# Side-chain replacements in an antibody Fv modelled against a DUF1508 protein

The starting design is an antibody Fv modelled against a helix and neighboring loops of a DUF1508 domain-containing protein from Alphaproteobacteria. All structures and outcomes here come from computation, not experiment.

Target: MKRETANRLCPRLGGMLEVIIERWTNPDGSTDYMWSVWQSGNRIQMSGTYPTSDAAEADAFEFCTETLNGTPDRVSRL

Starting design: VH: EVQLQESGTELVKPGASVKISCKASGYTFTSPATHWVKQRPEQGLEWIGYINTNDGNTKYNEKFKVKATLTADQSSSTAYMQLNSLTSEDSAVYFCKRRDYQGGLNYYWGQGTTLTVSS VL: DIELTQSPSSLSASLGGKVTITCKASQDVGLYFGWYQHKPGKGPRLLIHYAGVLLPGIPSRFRGSGSGRDYSFSISNLEGGDIATYYCLQKRGSRTFGGGTKLEIK

A model of the two together, with the target as the first chain:
């Protein structure tokens, strides 16, 4: 059971699962997007860069599904 | 260097079962999801499914739901695929794949397990 | 299942040239689309995902585009190392691959 193993990624049970999509403007004016996944106020994972926020969001959802067996409760764009 | 070690090549008879393993070794992945892919030269690539090695959660291609059973041993970070009621159509190379989010978008593949089903 | 019709099934091209491969999905797959390279004796290699996003380390002479049901993949400035079979992939539903395109360099 995954609840019996310390140090494994926590399941969504007992905590809010949140995705944050951050937009970053590079010195050359181009834009990059990054996602981070948070559970109960703790950052579980962050990404590299994506050219669009939609691609970043899609990848964050894949991470949540396959790694955390969960679906985000909230998606925020910064 | 191989971060996913699959079990070796198998020669089996029709009607038997086989269990193929895929072990994460010498590397810690940020995702426990292990995907399996079947490769045949004339039929190309087919996705079989995945298993999360930490909690045992699975998702299957419907085509393989009866043929394949995915299991895991979380203590050793090892995924298993059992193929049942083998026929010549199951002769293929079987790859496992994992994704790592450290340092960007990386996908790691096992070396492949060649399964030959013959009488 | 979502079917992918990949064209052509084989290509022959010259070093330094350009090739284009197309793939049509039986239904809308949006961003959930990618391209694999497969060489005999090796595991498949994901080149592009989310329709046009190159994976790290993949040179920009590889390009993907498309949306909805219609997707294309191109390789410019062909090198001998590009000899492989290329597959489209969708992952909106249960993952499926196109039939593949064998690329030869003459």
């Amino acid at each position: 059971m995954k609840r019996e193993t310390a140090n494994r990624l926590c399941p969504r049970l007992g905590g809010m699962l949140e995705v944050i999509i951050e937009r970053w403007t590079n010195p050359d004016g181009s834009t990059d997007y990054m996602w981070s996944v948070w559970q109960s106020g703790n950052r579980i994972q962050m990404s590299g860069t994506y050219p669009t926020s939609d691609a970043a969001e899609a990848d964050a959802f894949e991470f949540c599904t396959e790694t955390l067996n969960g679906t985000p409760d909230r998606v925020s764009r910064l | 260097e191989v971060q996913l070690q699959e079990s070796g090549t198998e020669l089996v008879k029709p009607g038997a079962s086989v269990k193929i393993s895929c072990k994460a070794s010498g590397y810690t992945f940020t995702s426990p999801a292990t995907h399996w892919v079947k490769q045949r030269p004339e039929q190309g690539l087919e996705w079989i499914g995945y298993i999360n090695t930490n909690d045992g959660n699975t998702k299957y291609n419907e085509k393989f739901k009866v043929k394949a059973t995915l299991t895991a041993d979380q203590s050793s970070s090892t995924a298993y695929m059992q193929l049942n009621s083998l026929t010549s159509e199951d002769s293929a190379v079987y790859f496992c794949k994992r994704r790592d989010y450290q340092g960007g978008l990386n996908y790691y593949w096992g070396q492949g397990t060649t399964l030959t089903v013959s009488s | 299942d979502i079917e992918l019709t990949q064209s052509p099934s084989s290509l022959s091209a010259s070093l330094g040239g350009k090739v284009t491969i197309t793939c049509k999905a039986s239904q809308d797959v949006g961003l959930y689309f990618g391209w694999y390279q497969h060489k005999p004796g090796k595991g498949p290699r994901l080149l592009i995902h989310y329709a046009g996003v190159l994976l790290p380390g993949i040179p920009s002479r590889f390009r993907g585009s498309g949306s909805g049901r219609d997707y294309s993949f191109s390789i410019s400035n062909l090198e001998g190392g590009d000899i492989a079979t290329y597959y489209c992939l969708q992952k909106r539903g249960s993952r499926t691959f196109g039939g593949g395109t064998k690329l030869e360099i003459k």

Residues are numbered sequentially along each chain, and antibody residues are labelled heavy or light. The target helix presents an acidic face of D59, E62 and E66, where heavy R99, light K91 and light R95 form salt bridges. Light Y50 lies along this helix, while heavy CDR-H1 and CDR-H2 hold its end around target T67 and N69. Heavy Y101 rests against target W35, Q45 and F63.

## 1. Replacements in CDR-H3, CDR-L1 and CDR-L3

The mutant with heavy G103R, light L31I and light R95Y outperforms the starting design in silico. Light Y95 gives up the arginine's salt bridges to target E62 and E66, light I31 keeps the contact with target D54, and heavy R103 only grazes target G48. Heavy Y101 gains a backbone hydrogen bond to that glycine, which may help, though no replacement can be credited alone. This mutant becomes the running best.

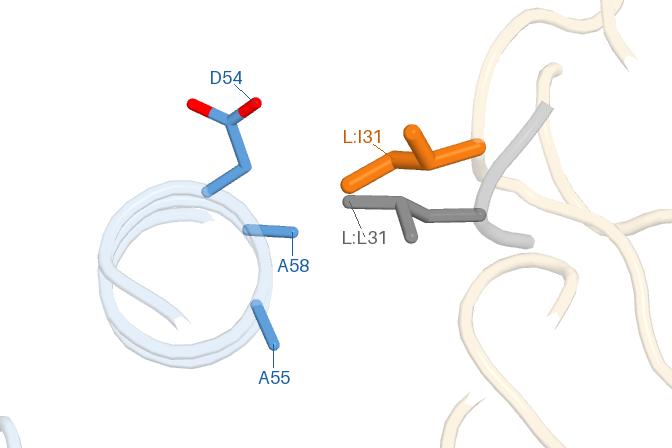
Light L31I near target D54, A55 and A58, with the old side chain in gray, the new one in orange and target residues in blue. Only one of the repeated predictions is pictured each time, with dashes for its possible hydrogen bonds; the description keeps to bonds found in a majority of the models.

## 2. Replacements in CDR-H1 and CDR-H3

Heavy T30S with heavy R103A leaves the prediction essentially unchanged. The smaller heavy S30 loosens the contact with target Q45, and heavy A103 skims target G48 as the arginine did. The long basic side chain therefore seems dispensable, but the running best is kept.

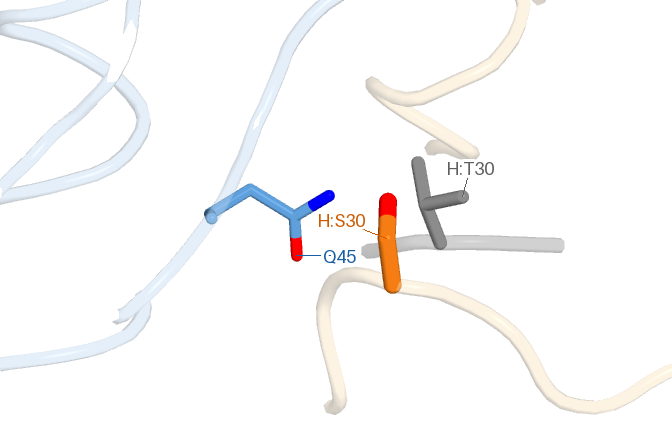
Heavy T30S beside target Q45.

## 3. Replacements in CDR-H2 and CDR-L2

Heavy Y50I and light Y50W together are disfavored by the calculation and are dropped. Heavy I50 still meets target E66. Light W50 covers target A55, A58 and D59 and reaches target Y50, but loses the tyrosine's hydrogen bonding to D59. The added aromatic surface may not compensate for the missing hydroxyl.

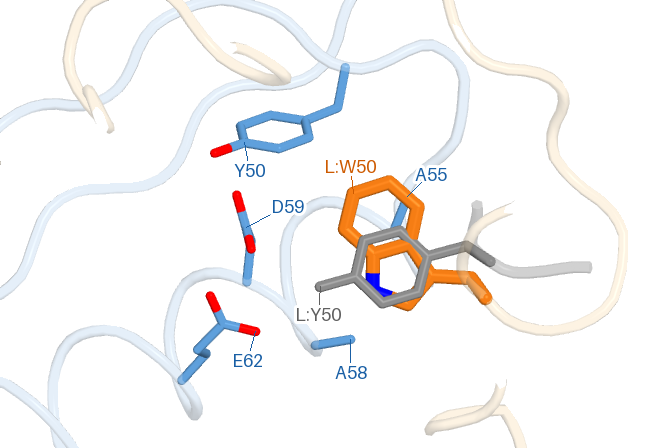
Light Y50W with target Y50, A55, A58, D59 and E62.

## 4. Replacements in CDR-H3 and CDR-L2

Combining heavy R103L with light V53I is neutral in silico, so the running best stands. Heavy L103 remains marginal at target G48, and light I53 sits against target P51 as valine did. Both sites appear to tolerate these aliphatic side chains without benefit.

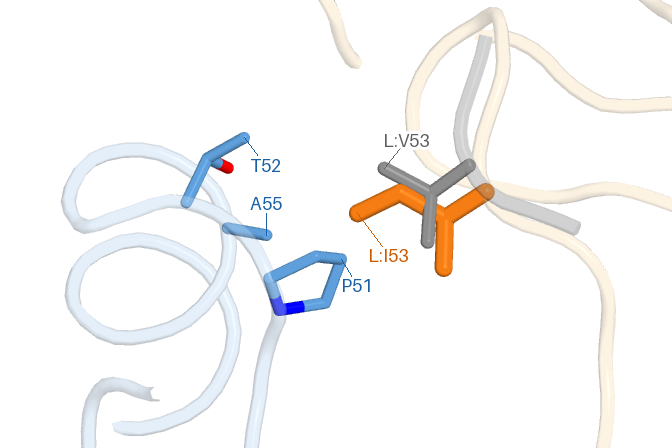
Light V53I near target P51, T52 and A55.

## 5. Paired replacements in CDR-H3

Heavy Q102S and heavy Y107E give a predicted gain and are carried forward. Heavy S102 keeps the hydrogen bond to target G48, which uses only backbone atoms, while heavy E107 loses the tyrosine's faint contact with target D59. Light Y95 gains a hydrogen bond to target E66, but heavy T30 and H35 lose packing, so the contacts give no clear explanation.

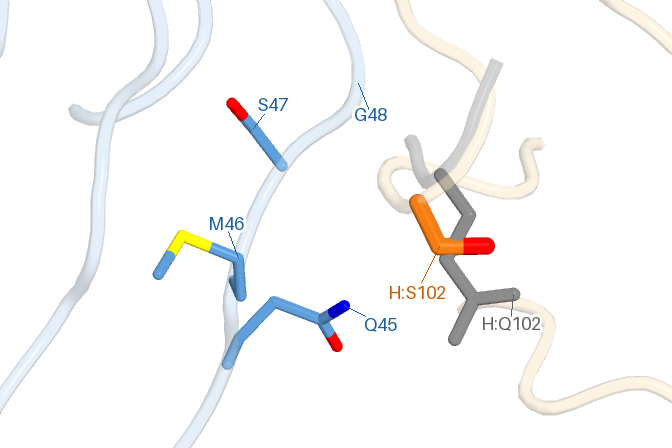
Heavy Q102S alongside target Q45, M46, S47 and G48.

## 6. Replacements in CDR-H2 and CDR-H3

The mutant carrying heavy D55N, Y101W and L105P underperforms in silico and is set aside. Heavy W101 still contacts target W35 and F63, but the tyrosine's hydrogen bonds to target G48 and E62 disappear, as do the heavy S102 bond to G48 and the heavy R99 salt bridge to E62. Heavy P105 largely leaves target Y50, and heavy N55 only brushes target T67. A bulkier ring and a rigid proline may distort CDR-H3.

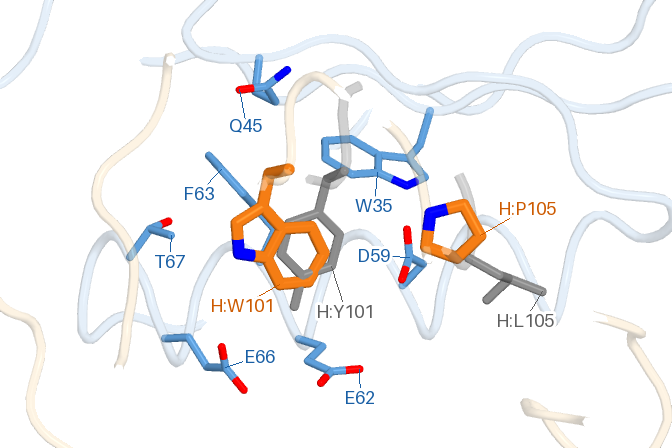
Heavy Y101W and L105P with target W35, Q45, D59, E62, F63, E66 and T67.

## 7. Replacements in CDR-H3 and CDR-L1

Heavy G104I with light I31H produces a large predicted loss and is discarded. Heavy G104 lies close to target G48, T49, Y50 and D59, whereas isoleucine retains only a slight contact with T49, suggesting too little room for a branched side chain. Light H31 also weakens the packing against target D54, so either replacement could be responsible.

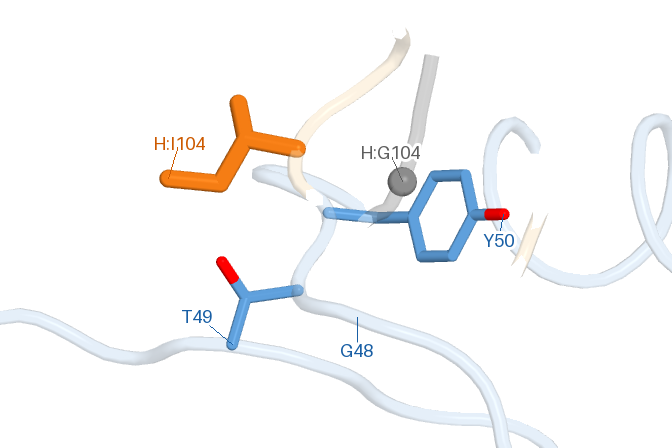
Heavy G104I near target G48, T49 and Y50.

## 8. Paired replacements in CDR-H3

Heavy R99I and heavy Y101R are predicted to destabilize the complex and are not retained. Heavy I99 has no lasting target contact, so the salt bridges from that position vanish. Heavy R101 keeps the tyrosine's packing and pairs with target D59, E62 and E66. Because this does not make up the difference, the placement of the positive charge seems to matter.

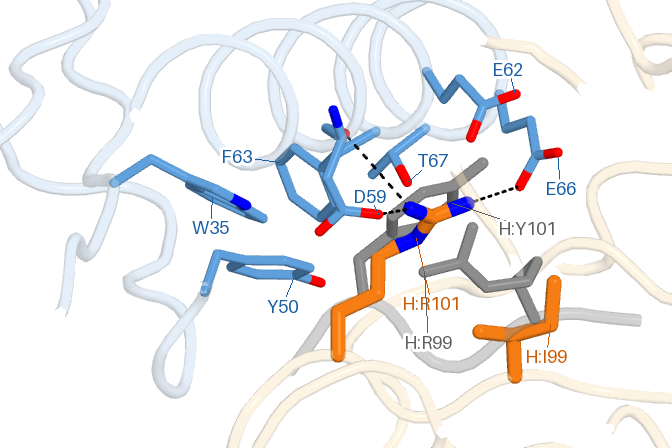
Heavy Y101R and R99I with target W35, Y50, D59, E62, F63, E66 and T67.

## 9. Replacements in CDR-H1, CDR-H3 and CDR-L1

Heavy P32G, heavy G104S and light Y32D yield no appreciable predicted change, and the running best is unaltered. Heavy S104 fits against target G48 and Y50 and hydrogen-bonds to the target T49 backbone. Heavy G32 and light D32 lose most of their contact with target T67 and A58, respectively, so gains and losses may cancel.

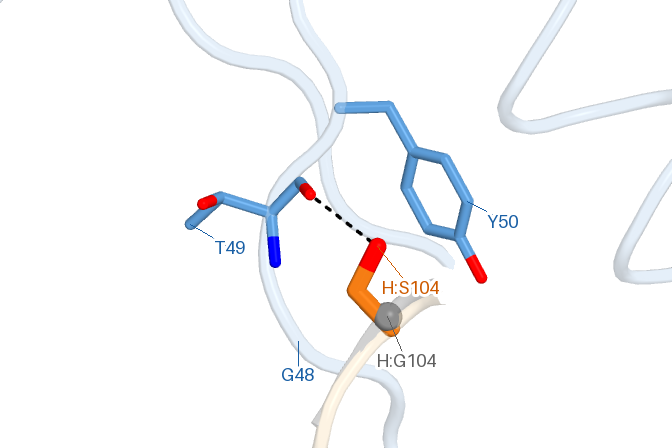
Heavy G104S beside target G48, T49 and Y50.

## 10. Replacements in CDR-H1 and CDR-H3

The combination of heavy S31T, R99Y and D100V is strongly disfavored by the calculation and is dropped. Heavy Y99 offers a hydrogen bond to target E62 in place of the salt bridges, heavy T31 trades a hydrogen bond to target T67 for packing, and heavy V100 stays out of contact. The pose shifts, and heavy N52 releases the target backbone at E66 and T67. Weaker polar anchoring is a plausible cause.

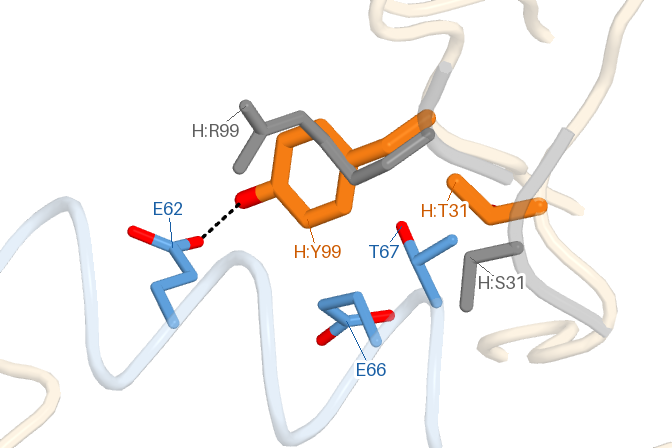
Heavy R99Y and S31T near target E62, E66 and T67, with the old binder laid onto the new pose.

## 11. Paired replacements in CDR-H3

With heavy R99K and Y101G, the mutant falls far behind the running best in silico. Heavy K99 preserves the salt bridges to target D59 and E62, but heavy G101 loses the packing against target W35 and F63. The backbone bonds to target G48 break and the pose moves. Removal of the ring is the likelier cause, and neither replacement is kept.

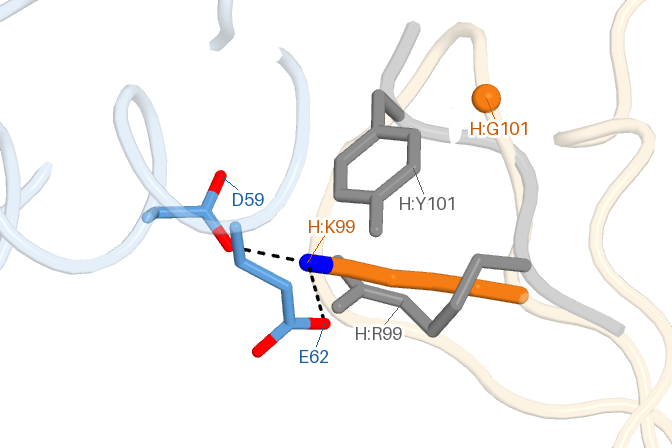
Heavy Y101G and R99K near target D59 and E62, with the old binder laid onto the new pose.

## 12. Replacements in CDR-L2 and CDR-L3

Light L55Q and light S94G make little difference to the calculation. Neither position holds a steady target contact before or after replacement, and the running best remains.

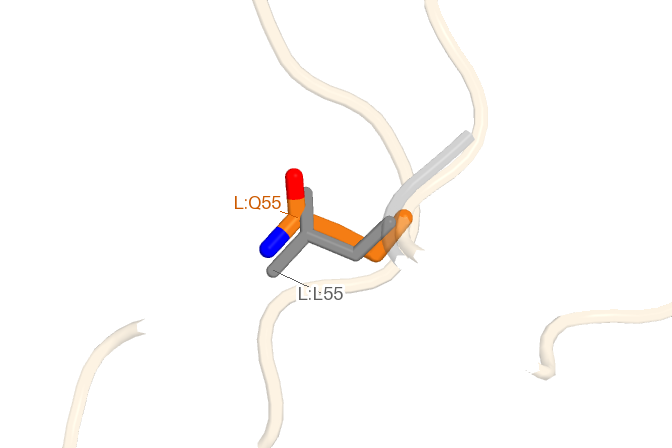
Light L55Q, with no target residue close enough to be drawn.

## 13. Replacements in CDR-H3, CDR-L1 and CDR-L2

Heavy S102Q, light I31K and light V53F bring a predicted loss and are not adopted. Restoring heavy Q102 preserves the backbone bond to target G48. Light K31 loses contact with target D54 despite their opposite charges, and light F53 moves from target P51 to T52 and A55. Hydrogen bonds from heavy Y101 to target E62 and from light Y50 to the target D59 backbone also go, perhaps reflecting a poorer fit along the helix.

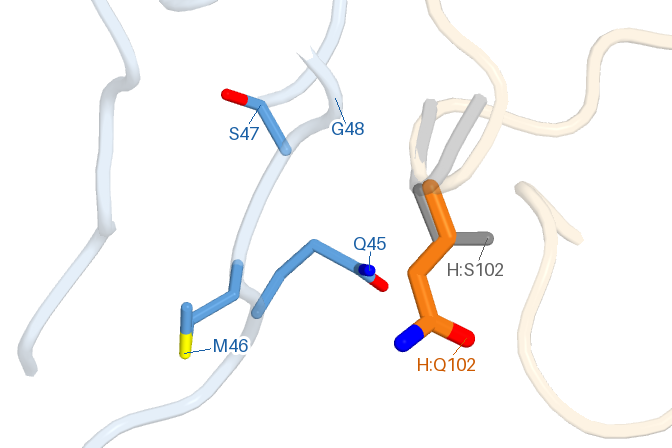
Heavy S102Q alongside target Q45, M46, S47 and G48.

## 14. Paired replacements in CDR-H3

The calculation disfavors heavy R99F with heavy G104Q, leaving the running best in place. Uncharged heavy F99 cannot form salt bridges and only grazes target D59, while heavy Q104 makes no steady contact. Heavy Y101 loses its hydrogen bonds to target G48 and E62. Both lost charge and added bulk may contribute.

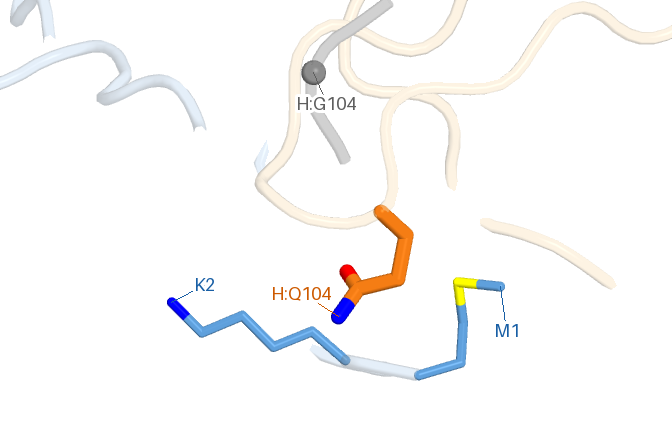
Heavy G104Q with target M1 and K2, the old binder being laid onto the new pose.

## 15. Paired replacements in CDR-L2

Light A51V and light L55A are predicted to stabilize the complex, and this mutant becomes the running best. Neither position steadily touches the target in either form, and heavy L105 loses its packing against target Y50. The contacts do not explain the gain, although an indirect effect on the loop bearing light Y50 is possible.

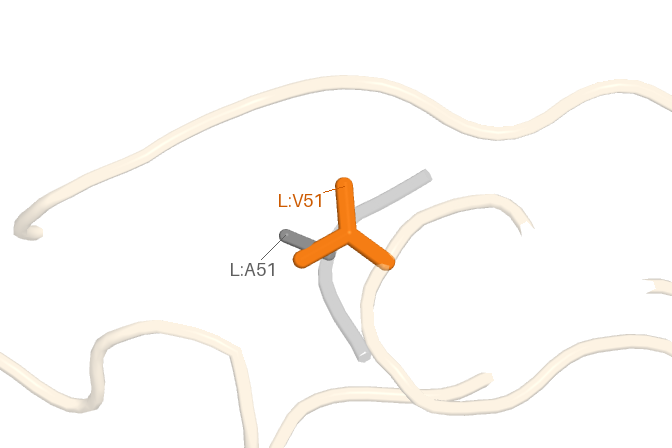
Light A51V, with no target residue near enough to be drawn.

## 16. Replacements in CDR-H1 and CDR-L2

Heavy P32T with light Y50H underperforms in silico and is not carried forward. Heavy T32 largely loses the proline's contact with target T67. Light H50 still covers target A55 and A58, but no longer contacts or hydrogen-bonds to D59. As with tryptophan, the missing hydroxyl may matter, and new CDR-H3 contacts with target Y50 evidently do not compensate.

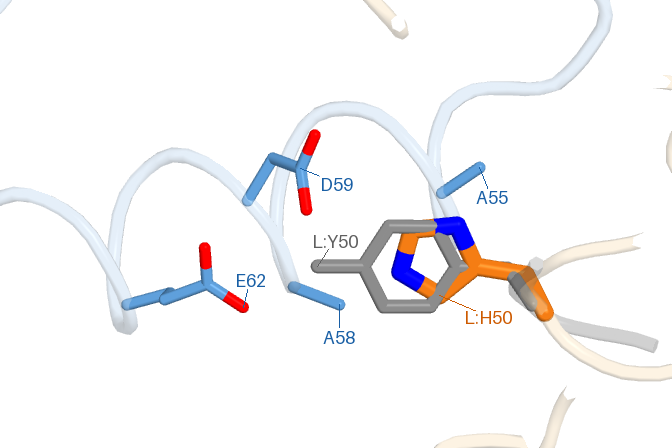
Light Y50H with target A55, A58, D59 and E62.

## The resulting design

The best design overall is mutant 15, which carries heavy Q102S, G103R and Y107E with light L31I, A51V, L55A and R95Y. The calculation strongly favors it over the start and models its interface with confidence.

Final design: VH: EVQLQESGTELVKPGASVKISCKASGYTFTSPATHWVKQRPEQGLEWIGYINTNDGNTKYNEKFKVKATLTADQSSSTAYMQLNSLTSEDSAVYFCKRRDYSRGLNEYWGQGTTLTVSS VL: DIELTQSPSSLSASLGGKVTITCKASQDVGIYFGWYQHKPGKGPRLLIHYVGVLAPGIPSRFRGSGSGRDYSFSISNLEGGDIATYYCLQKRGSYTFGGGTKLEIK

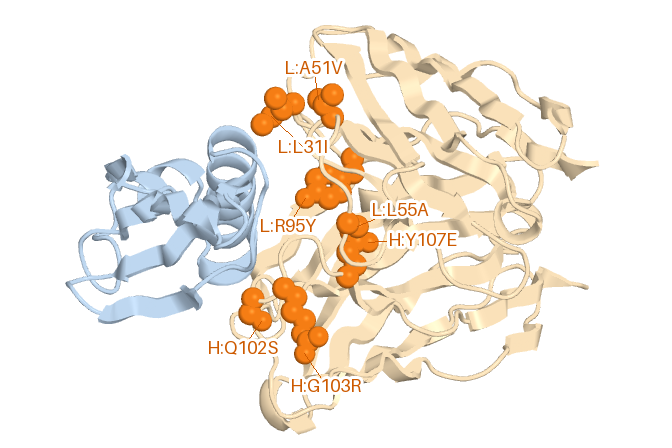
The whole final complex, with the target in pale blue, the binder in pale orange and side chains that differ from the start as orange spheres.

## What the target wants from a binder

The predictions favor a positive charge at heavy 99, where arginine pairs with target D59 and E62, supported by light K91. They favor tyrosine at heavy 101, covering target W35 and F63 while hydrogen-bonding to E62, and at light 50, lying over target A55 and A58 while hydrogen-bonding to D59. The backbone of heavy 101 and 102 holds target G48, and the polar heavy S31, H35, N52 and N57 secure the end of the helix and the adjoining loop.

Aliphatic side chains appear to suit light 31 and 53, glycine or serine fits heavy 104, and heavy 103 is permissive. Since replacements were always made in combination, these preferences are inferences. The predictions argue against an uncharged heavy 99, bulk at heavy 104, and exchanging the tyrosines at heavy 101 or light 50, even for other aromatic residues.